# A nanobody against a halobacterial cupin, one substitution at a time

The target is a cupin domain-containing protein from Halobacteria, and the sequence shown may be only one domain of it. Cupins are a large family built around a small β-barrel. The binder is a nanobody, a single antibody domain that reaches its target mainly through three loops, CDR1, CDR2 and CDR3.

Everything here is computed: a model predicts each complex, and the gains and losses in binding come from scoring those predicted interfaces, not from an experiment. Whether any of these designs really binds is unknown.

Target sequence: MSDEPNEAREPRESHTSRIVRPADDWTGESDDGSRWKRLAQLAGGDRLGCTLEELLPGHDPLPYHYHTANEEAMYVLDGRGTLRTPAGEAEVRAGDYVSFPVGEDGAHTVENASQTPLRYLAVSTMIEPDVVVYPDEETLCVNVGAAPGRPRGEFTLRKSFSMRDGSDV

Starting binder sequence: QVQLQESGGGLVQPGGSLRLSCAASGFVDEIFFMRWYRQAPGEEREFVAFILVEDDYTNYADSVKGRFTISRDNGKNTLYLQMNSLKPEDTAVYFCVAYGFDEHSSWGQGTQVTVSS

Here is the predicted structure of the unmutated complex.
Amino acid sequence: MSDEPNEAREPRESHTSRIVRPADDWTGESDDGSRWKRLAQLAGGDRLGCTLEELLPGHDPLPYHYHTANEEAMYVLDGRGTLRTPAGEAEVRAGDYVSFPVGEDGAHTVENASQTPLRYLAVSTMIEPDVVVYPDEETLCVNVGAAPGRPRGEFTLRKSFSMRDGSDV
Amino acid sequence: QVQLQESGGGLVQPGGSLRLSCAASGFVDEIFFMRWYRQAPGEEREFVAFILVEDDYTNYADSVKGRFTISRDNGKNTLYLQMNSLKPEDTAVYFCVAYGFDEHSSWGQGTQVTVSS
Repeated sequence: MSDEPNEAREPRESHTSRIVRPADDWTGESDDGSRWKRLAQLAGGDRLGCTLEELLPGHDPLPYHYHTANEEAMYVLDGRGTLRTPAGEAEVRAGDYVSFPVGEDGAHTVENASQTPLRYLAVSTMIEPDVVVYPDEETLCVNVGAAPGRPRGEFTLRKSFSMRDGSDV
Repeated sequence: QVQLQESGGGLVQPGGSLRLSCAASGFVDEIFFMRWYRQAPGEEREFVAFILVEDDYTNYADSVKGRFTISRDNGKNTLYLQMNSLKPEDTAVYFCVAYGFDEHSSWGQGTQVTVSS
């Protein structure tokens, strides 16, 4: 009665787990050991993005950017970060919540200039199409089939443009 | 996953030239920015050069403008940094970095450049 079929068949109901646990594998890792777990994607979410980020000291941040369709936010779980926004630089630390609205006012990047790991949740809407603007690089990127927290789908169209020339006819 | 491997570093006299290479493999179609950074002993990493993969728009740190040129090889996933008129201040480990649409970066191991008389 306690042979393999019961254990394999009952737990193998095709119920997709909506729970991502701390022991579950990380989605990705950089060469410096910084890593991320795409919580929403792993749990089957398709409209709310949520990625657990663990940035080691000195890890290169995502470029300063804003979205034209998606709101983002971060919630710091542990450590300290340096946040750059249009208002300037500010320290963020455990318990802080930061909103990044649609448009230029939501431009941001975060880096770990401290000596300990920074852990935070990166939260977003997942609206498409979206345009991501990178003011420092004078570049924008149009995204269809991808959204913050879900960087790739079955059909993904991405096209980047330089804003410097203004002649992308 | 993107893997990066730098090469081309070495010892050169002031005023000399070097060309660094960075070969990318793996999920290279996800790359849309690439950069060179450098780090001298005891100092923080410093931005050197940037290229947008799709249309080859470039930008440079002020300290290297006019002396360094970033470029890519057509049809091959190799990034280059041509460094001319080298100065002792350019001595550093140079890193190639790729940023992808996966919202994260990949780093090479670095290549040493030493400019000394």

Both chains are numbered sequentially from their first residue, so the nanobody numbers are not those of a standard antibody scheme.

The site on the target is mixed in character. Acidic residues E137 and E138 sit next to T139 and C141. A strand running from R158 through K159 to S162 adds positive charge and small polar groups. A loop with D60, L62 and P63 forms another side, near H65 and Y134, and R38 and E53 lie further along.

The starting nanobody meets this surface with all three loops. In CDR1, the binder's E30 pairs with the target's R152, and its R35 pairs with E137. In CDR2, F50, L52, E54 and Y57 cover the stretch from E137 to R164. In CDR3, Y99 to H104 reach D60, P63, R38 and E53. Each variant below changes the parent sequence, meaning the best design so far.

## F27->Y

The affinity conferred by F27->Y is predicted to roughly equal that of the parent sequence, which stays as it is. F27 sits at the start of CDR1 and makes no lasting contact with the target. Y27 makes none either. The substitution adds a hydroxyl group to an aromatic ring, and with no partner in reach, that probably has little to act on.

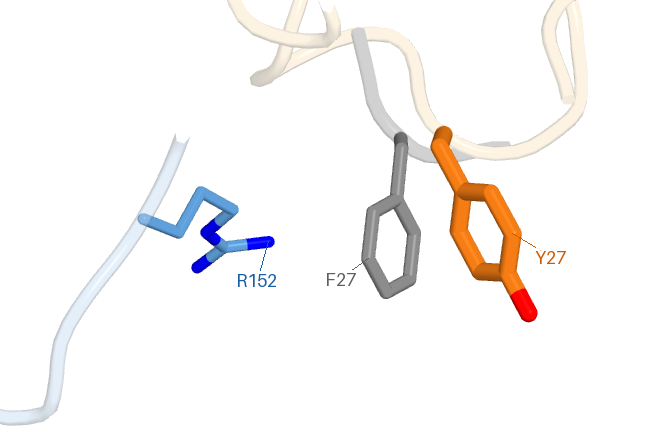
F27->Y in close-up, with target residue R152 drawn. In every panel, a dashed line is a polar contact in that particular model; some don't hold up in repeat predictions, and the text doesn't count them.

## F32->L with R35->L

Should F32->L and R35->L be made together, recognition of the target is predicted to deteriorate badly, so the parent sequence is kept. In the parent, the CDR1 residue F32 lies against the target's Y134, while R35 forms a salt bridge with E137. For the double variant the model finds no placement it can trust, so there are no new contacts to read. Leucine cannot replace arginine's charge opposite E137, which may explain the loss, but this pair alone cannot say which substitution is responsible.

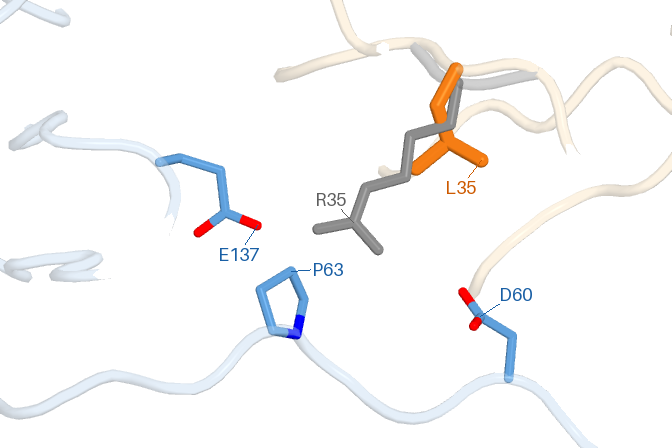
R35->L laid onto the earlier design's pose, with target residues D60, P63 and E137 drawn.

## F27->W

The F27->W variant is predicted to be about the same as the parent sequence in binding, and the parent is unchanged. This is the same CDR1 position as before, now with the largest aromatic side chain. W27, like F27, holds no stable contact with the target. The extra bulk seems neither to find a partner nor to get in the way.

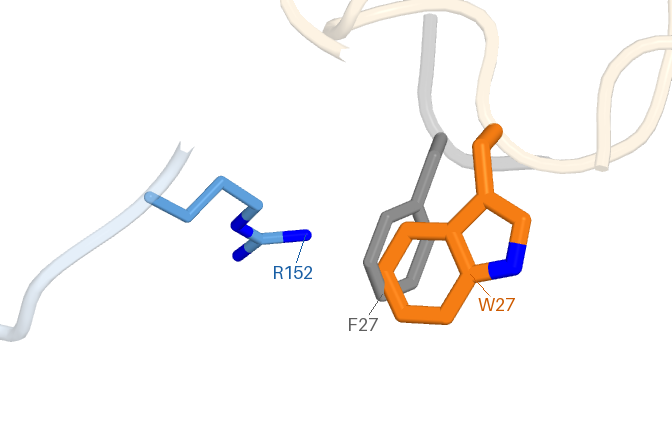
F27->W in close-up, with target residue R152 drawn.

## E54->K

On this prediction, E54->K makes binding no different to speak of, and the parent sequence stays. That is surprising on paper. The CDR2 residue E54 forms a salt bridge with the target's K159, and its side chain also hydrogen-bonds to the backbone of S160. K54 reverses the charge and keeps no lasting contact. The binder's F32 does gain a contact with S160, which might offset some of the loss, but the contacts don't really settle why the result is level.

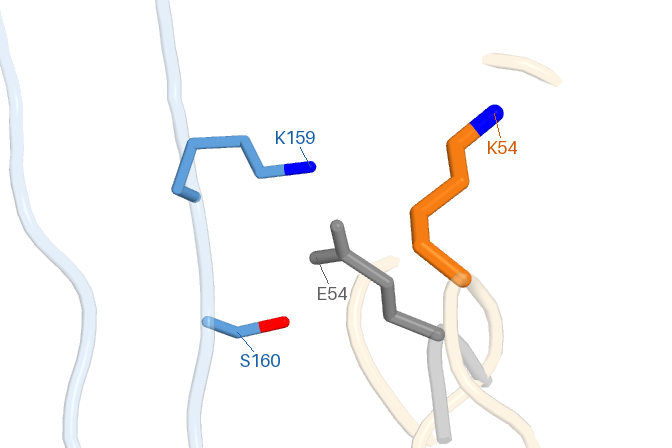
E54->K in close-up, with target residues K159 and S160 drawn.

## Y57->R

Y57->R and its consequence for complex formation: a predicted gain, and the variant becomes the new parent sequence. Y57, in CDR2, hydrogen-bonds to the target's E138 and rests against S162 and R164. R57 stays against S162, and its side chain now hydrogen-bonds to the backbone of E137 and E138 and to T139. F32 also picks up a contact with T139. A long, positively charged side chain plausibly suits this acidic stretch, where it has several polar partners.

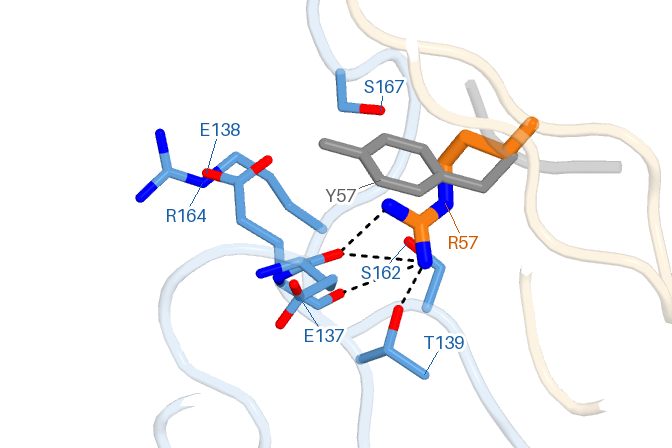
Y57->R in close-up, with target residues E137, E138, T139, S162, R164 and S167 drawn.

## F32->L with E54->D

The variant carrying F32->L and E54->D should bind the target more tightly than the parent sequence, and it is carried forward. In CDR1, F32 touches Y134, T139 and S160, and L32 keeps only Y134. In CDR2, E54 has its salt bridge with K159 and hydrogen bonds to S160. The shorter D54 gives up the salt bridge but keeps the hydrogen bonds, to both the backbone and the side chain of S160.

Elsewhere, R57 gains a contact with R164, and the binder's Y37 loses one with D60. The listed contacts shrink overall, so they don't explain the gain, and the two substitutions can't be credited separately. Still, L32 is evidently tolerable in this setting, which makes R35->L the likelier culprit in the earlier double variant.

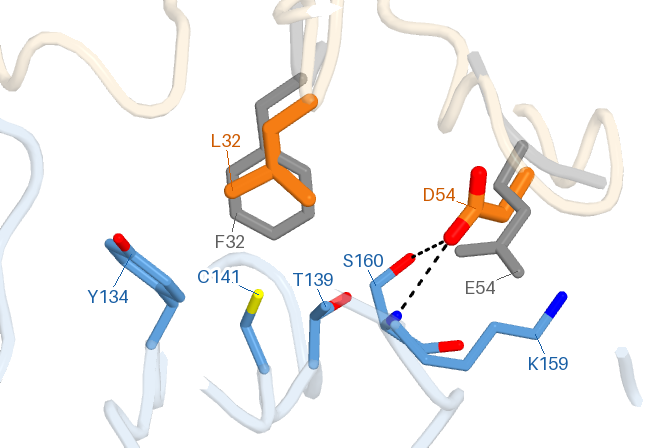
E54->D and F32->L in close-up, with target residues Y134, T139, C141, K159 and S160 drawn.

## F33->E

The affinity conferred by F33->E is predicted to trail that of the parent sequence by a wide margin, and the parent is kept. F33, in CDR1, sits against the target's P63 and E137. With E33 the model offers no dependable pose, so its contacts can't be described. The likely trouble is that a second negative charge arrives beside E137, where an uncharged ring had been.

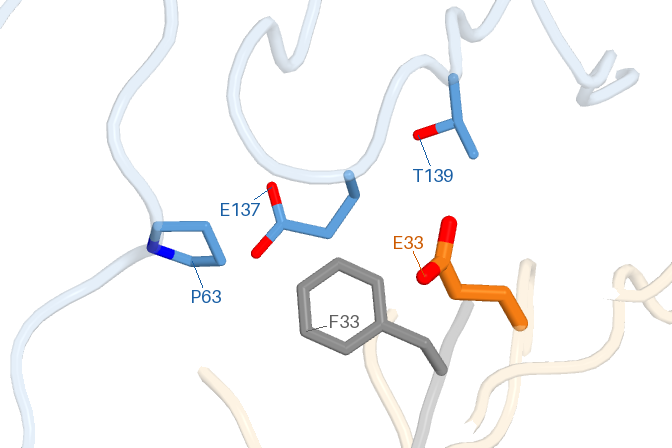
F33->E in close-up, with target residues P63, E137 and T139 drawn.

## F27->Q with L52->F

Should F27->Q and L52->F be made together, recognition of the target is expected to deteriorate, and the parent sequence stays. In this parent, F27 does rest against the target's R152, and Q27 only grazes it. In CDR2, L52 lies on T139, and F52 covers both T139 and E137. R57 loses its contact with R164. So one position gives up contact while the other gains it, and the pair alone can't show which substitution does the harm.

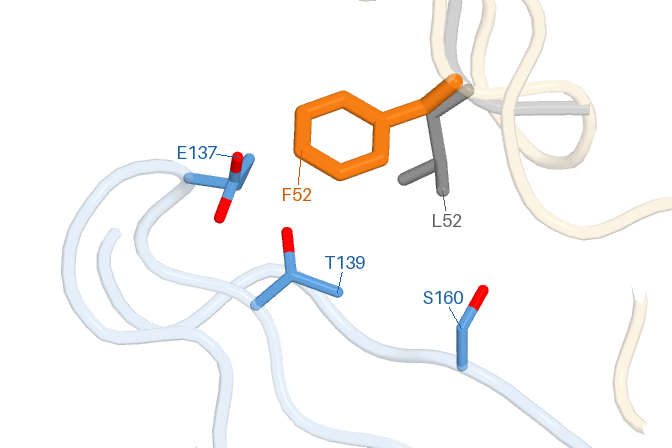
L52->F in close-up, with target residues E137, T139 and S160 drawn.

## D54->H

The D54->H variant is predicted to be a weaker binder than the parent sequence, which remains in place. D54 hydrogen-bonds to the target's S160, through both its backbone and its side chain. H54 makes only marginal contact with that serine. The loss of those hydrogen bonds is a reasonable explanation for the weaker result.

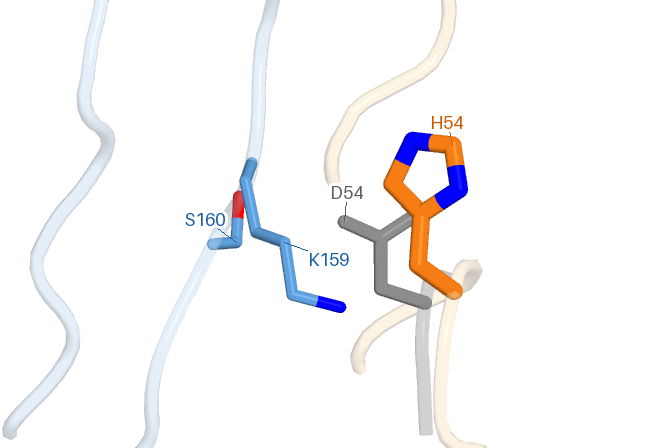
D54->H in close-up, with target residues K159 and S160 drawn.

## D54->N

On this prediction, D54->N makes binding weaker, and the parent sequence is kept. Asparagine is almost the same size as aspartate but carries no negative charge. The hydrogen bonds to S160 disappear here too, leaving N54 with a slight brush against K159. Since the size hardly changes, the missing charge is the natural suspect, in a stretch of target that includes R158 and K159.

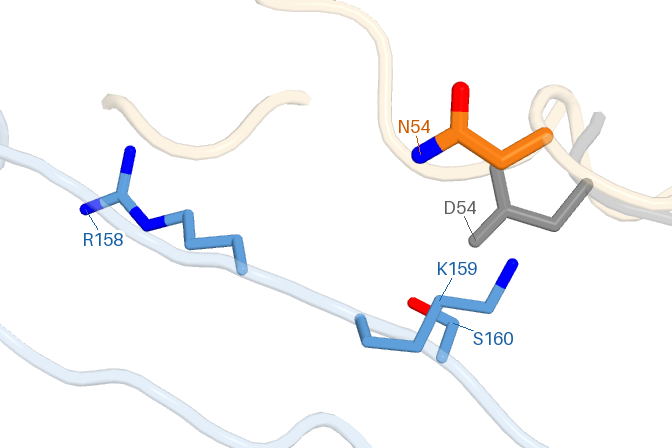
D54->N in close-up, with target residues R158, K159 and S160 drawn.

## Y99->D

Y99->D and its consequence for complex formation: a predicted loss, so the parent sequence stands. Y99, in CDR3, covers the target's L62, P63 and Y134. D99 holds on to P63 alone. F33 shifts to touch Y134 and T139, and R57 lets go of R164. The new contacts from F33 evidently don't compensate. A small charged side chain is probably a poor substitute for a broad aromatic one on this largely nonpolar patch.

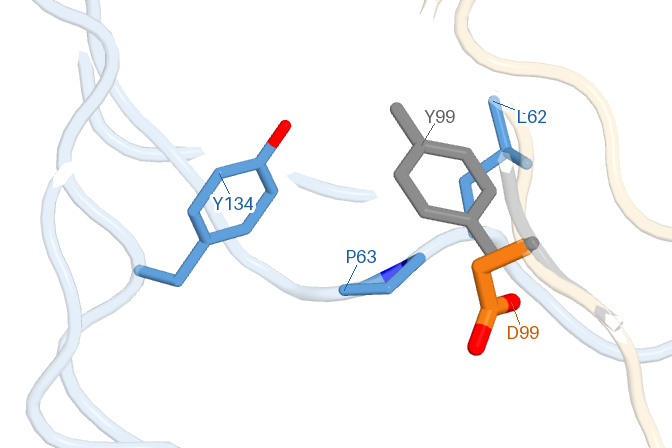
Y99->D in close-up, with target residues L62, P63 and Y134 drawn.

## F50->L

The F50->L variant should bind the target less tightly than the parent sequence, which is retained. F50, in CDR2, lies against the target's E137. L50 is still hydrophobic, but it is smaller and has no ring, and it scarcely reaches E137. The lost reach probably accounts for the weaker prediction.

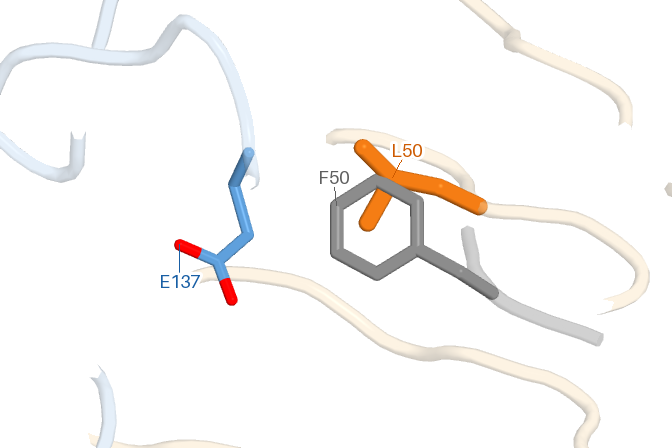
F50->L in close-up, with target residue E137 drawn.

## L52->F alone

The affinity conferred by L52->F on its own is predicted to trail far behind that of the parent sequence, which is unchanged. F52 keeps T139 and adds S160, and Y37 regains D60. Meanwhile, R57 loses its hydrogen bond to the backbone of E138 and moves away from R164. The larger ring may be crowding its neighbors, with R57 paying for it. This also tells us that L52->F is harmful without any help from F27->Q.

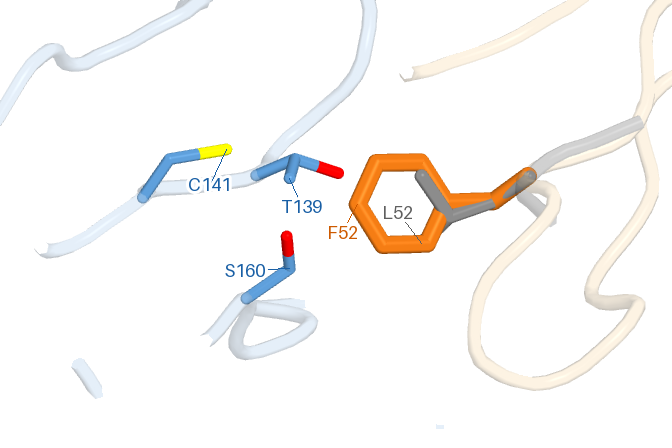
L52->F in close-up, with target residues T139, C141 and S160 drawn.

## E103->Q

Should E103->Q be made, recognition of the target is predicted to improve greatly, and this variant becomes the parent sequence. E103, in CDR3, forms a salt bridge with the target's R38, and its side chain hydrogen-bonds to the backbone of G149. Q103 abandons both. It settles instead against L62, H65 and Y134, with hydrogen bonds to H65 and Y134. H104 gains a contact with L62, while R57 leaves R164. An uncharged polar side chain seems better matched to this mixed pocket than a charged one.

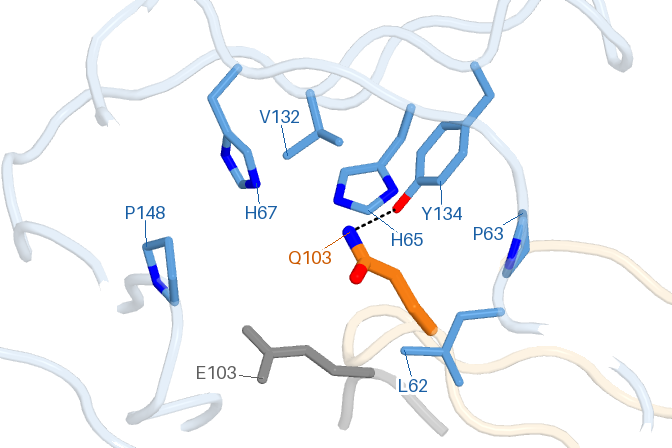
E103->Q in close-up, with target residues L62, P63, H65, H67, V132, Y134 and P148 drawn.

## D29->K

The D29->K variant is predicted to be about the same as the parent sequence in binding, and nothing is carried forward. D29, in CDR1, has no lasting contact with the target, and neither does K29. Even a full reversal of charge appears to matter little where the side chain engages nothing.

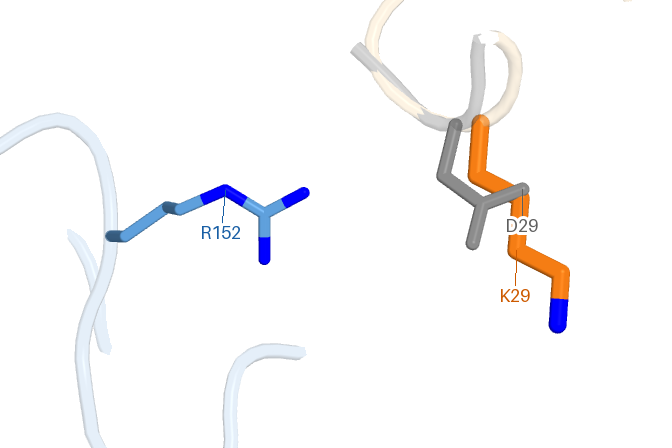
D29->K in close-up, with target residue R152 drawn.

## F50->V

On this prediction, F50->V makes binding much weaker, and the parent sequence stays. Valine is smaller still than leucine, and V50 loses E137 altogether. Other contacts go as well: D54 no longer lies against S160, D55 loses its hydrogen bond to S162, and Q103 loses L62. Too little bulk at this position is again the simplest explanation.

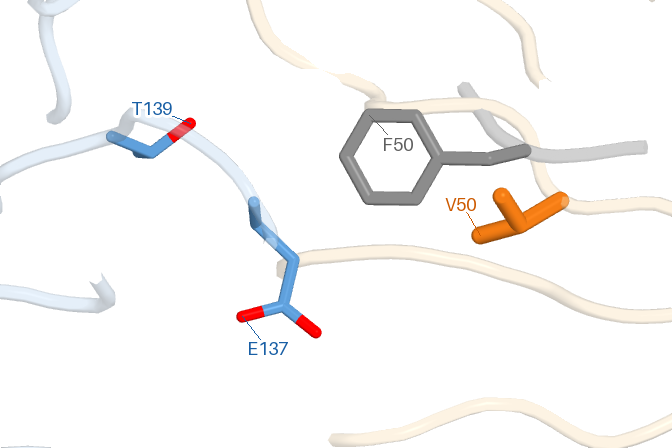
F50->V in close-up, with target residues E137 and T139 drawn.

## The final design

The overall best is the variant that introduced E103->Q. It differs from the starting nanobody by F32->L, E54->D, Y57->R and E103->Q, and its predicted binding is far stronger than the start's.

Final binder sequence: QVQLQESGGGLVQPGGSLRLSCAASGFVDEILFMRWYRQAPGEEREFVAFILVDDDRTNYADSVKGRFTISRDNGKNTLYLQMNSLKPEDTAVYFCVAYGFDQHSSWGQGTQVTVSS

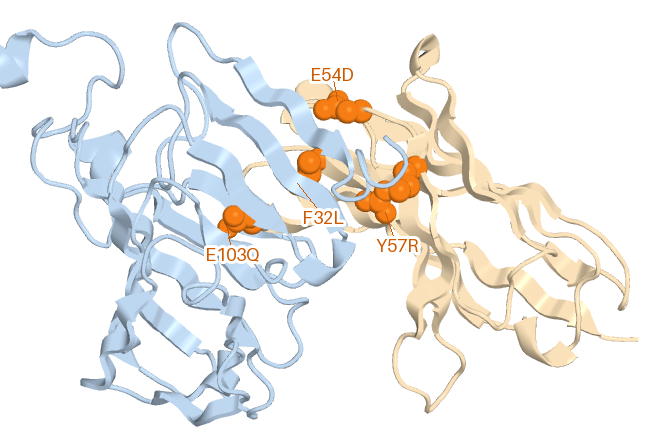
The whole final complex, with the target in pale blue, the binder in pale orange, and the side chains that differ from the start as orange spheres.

## What this target wants from a binder

The predictions favor a binder that treats E137 as an anchor. Around it they favor a full aromatic ring at position 50, since leucine is worse and valine much worse, and an uncharged aromatic at 33, where glutamate fails badly. An arginine at 35 pairs with E137 and looks valuable, although it was only ever removed together with F32.

Next to that anchor, position 57 favors arginine, which reaches E137, E138, T139 and S162. Its contact with R164 disappears in better and worse variants alike, so it is not a goal in itself. Position 52 favors leucine over the bulkier phenylalanine.

Position 54 favors aspartate, hydrogen-bonded to S160, over histidine or asparagine. The doubt is that lysine cost nothing there in the earlier glutamate background, and aspartate itself arrived alongside F32->L. Leucine at 32 is acceptable, but its own contribution is unknown.

In CDR3, the predictions favor a tyrosine at 99 over aspartate, to cover the region of L62 and P63. At 103 they clearly favor glutamine, hydrogen-bonded to H65 and Y134, over glutamate and its salt bridge with R38. In the final model, the neighboring D102 pairs with R38 instead.

E30, F101, H104 and W107 also contact the target, but they were never varied, so their importance is only inferred. Positions 27 and 29 offer little by themselves.

What to avoid, then, is added negative charge beside E137, lost bulk at 50, and added bulk at 52. The broader lesson is that counting contacts is not enough: here a salt bridge can be given up for a predicted gain, and an extra contact can accompany a loss.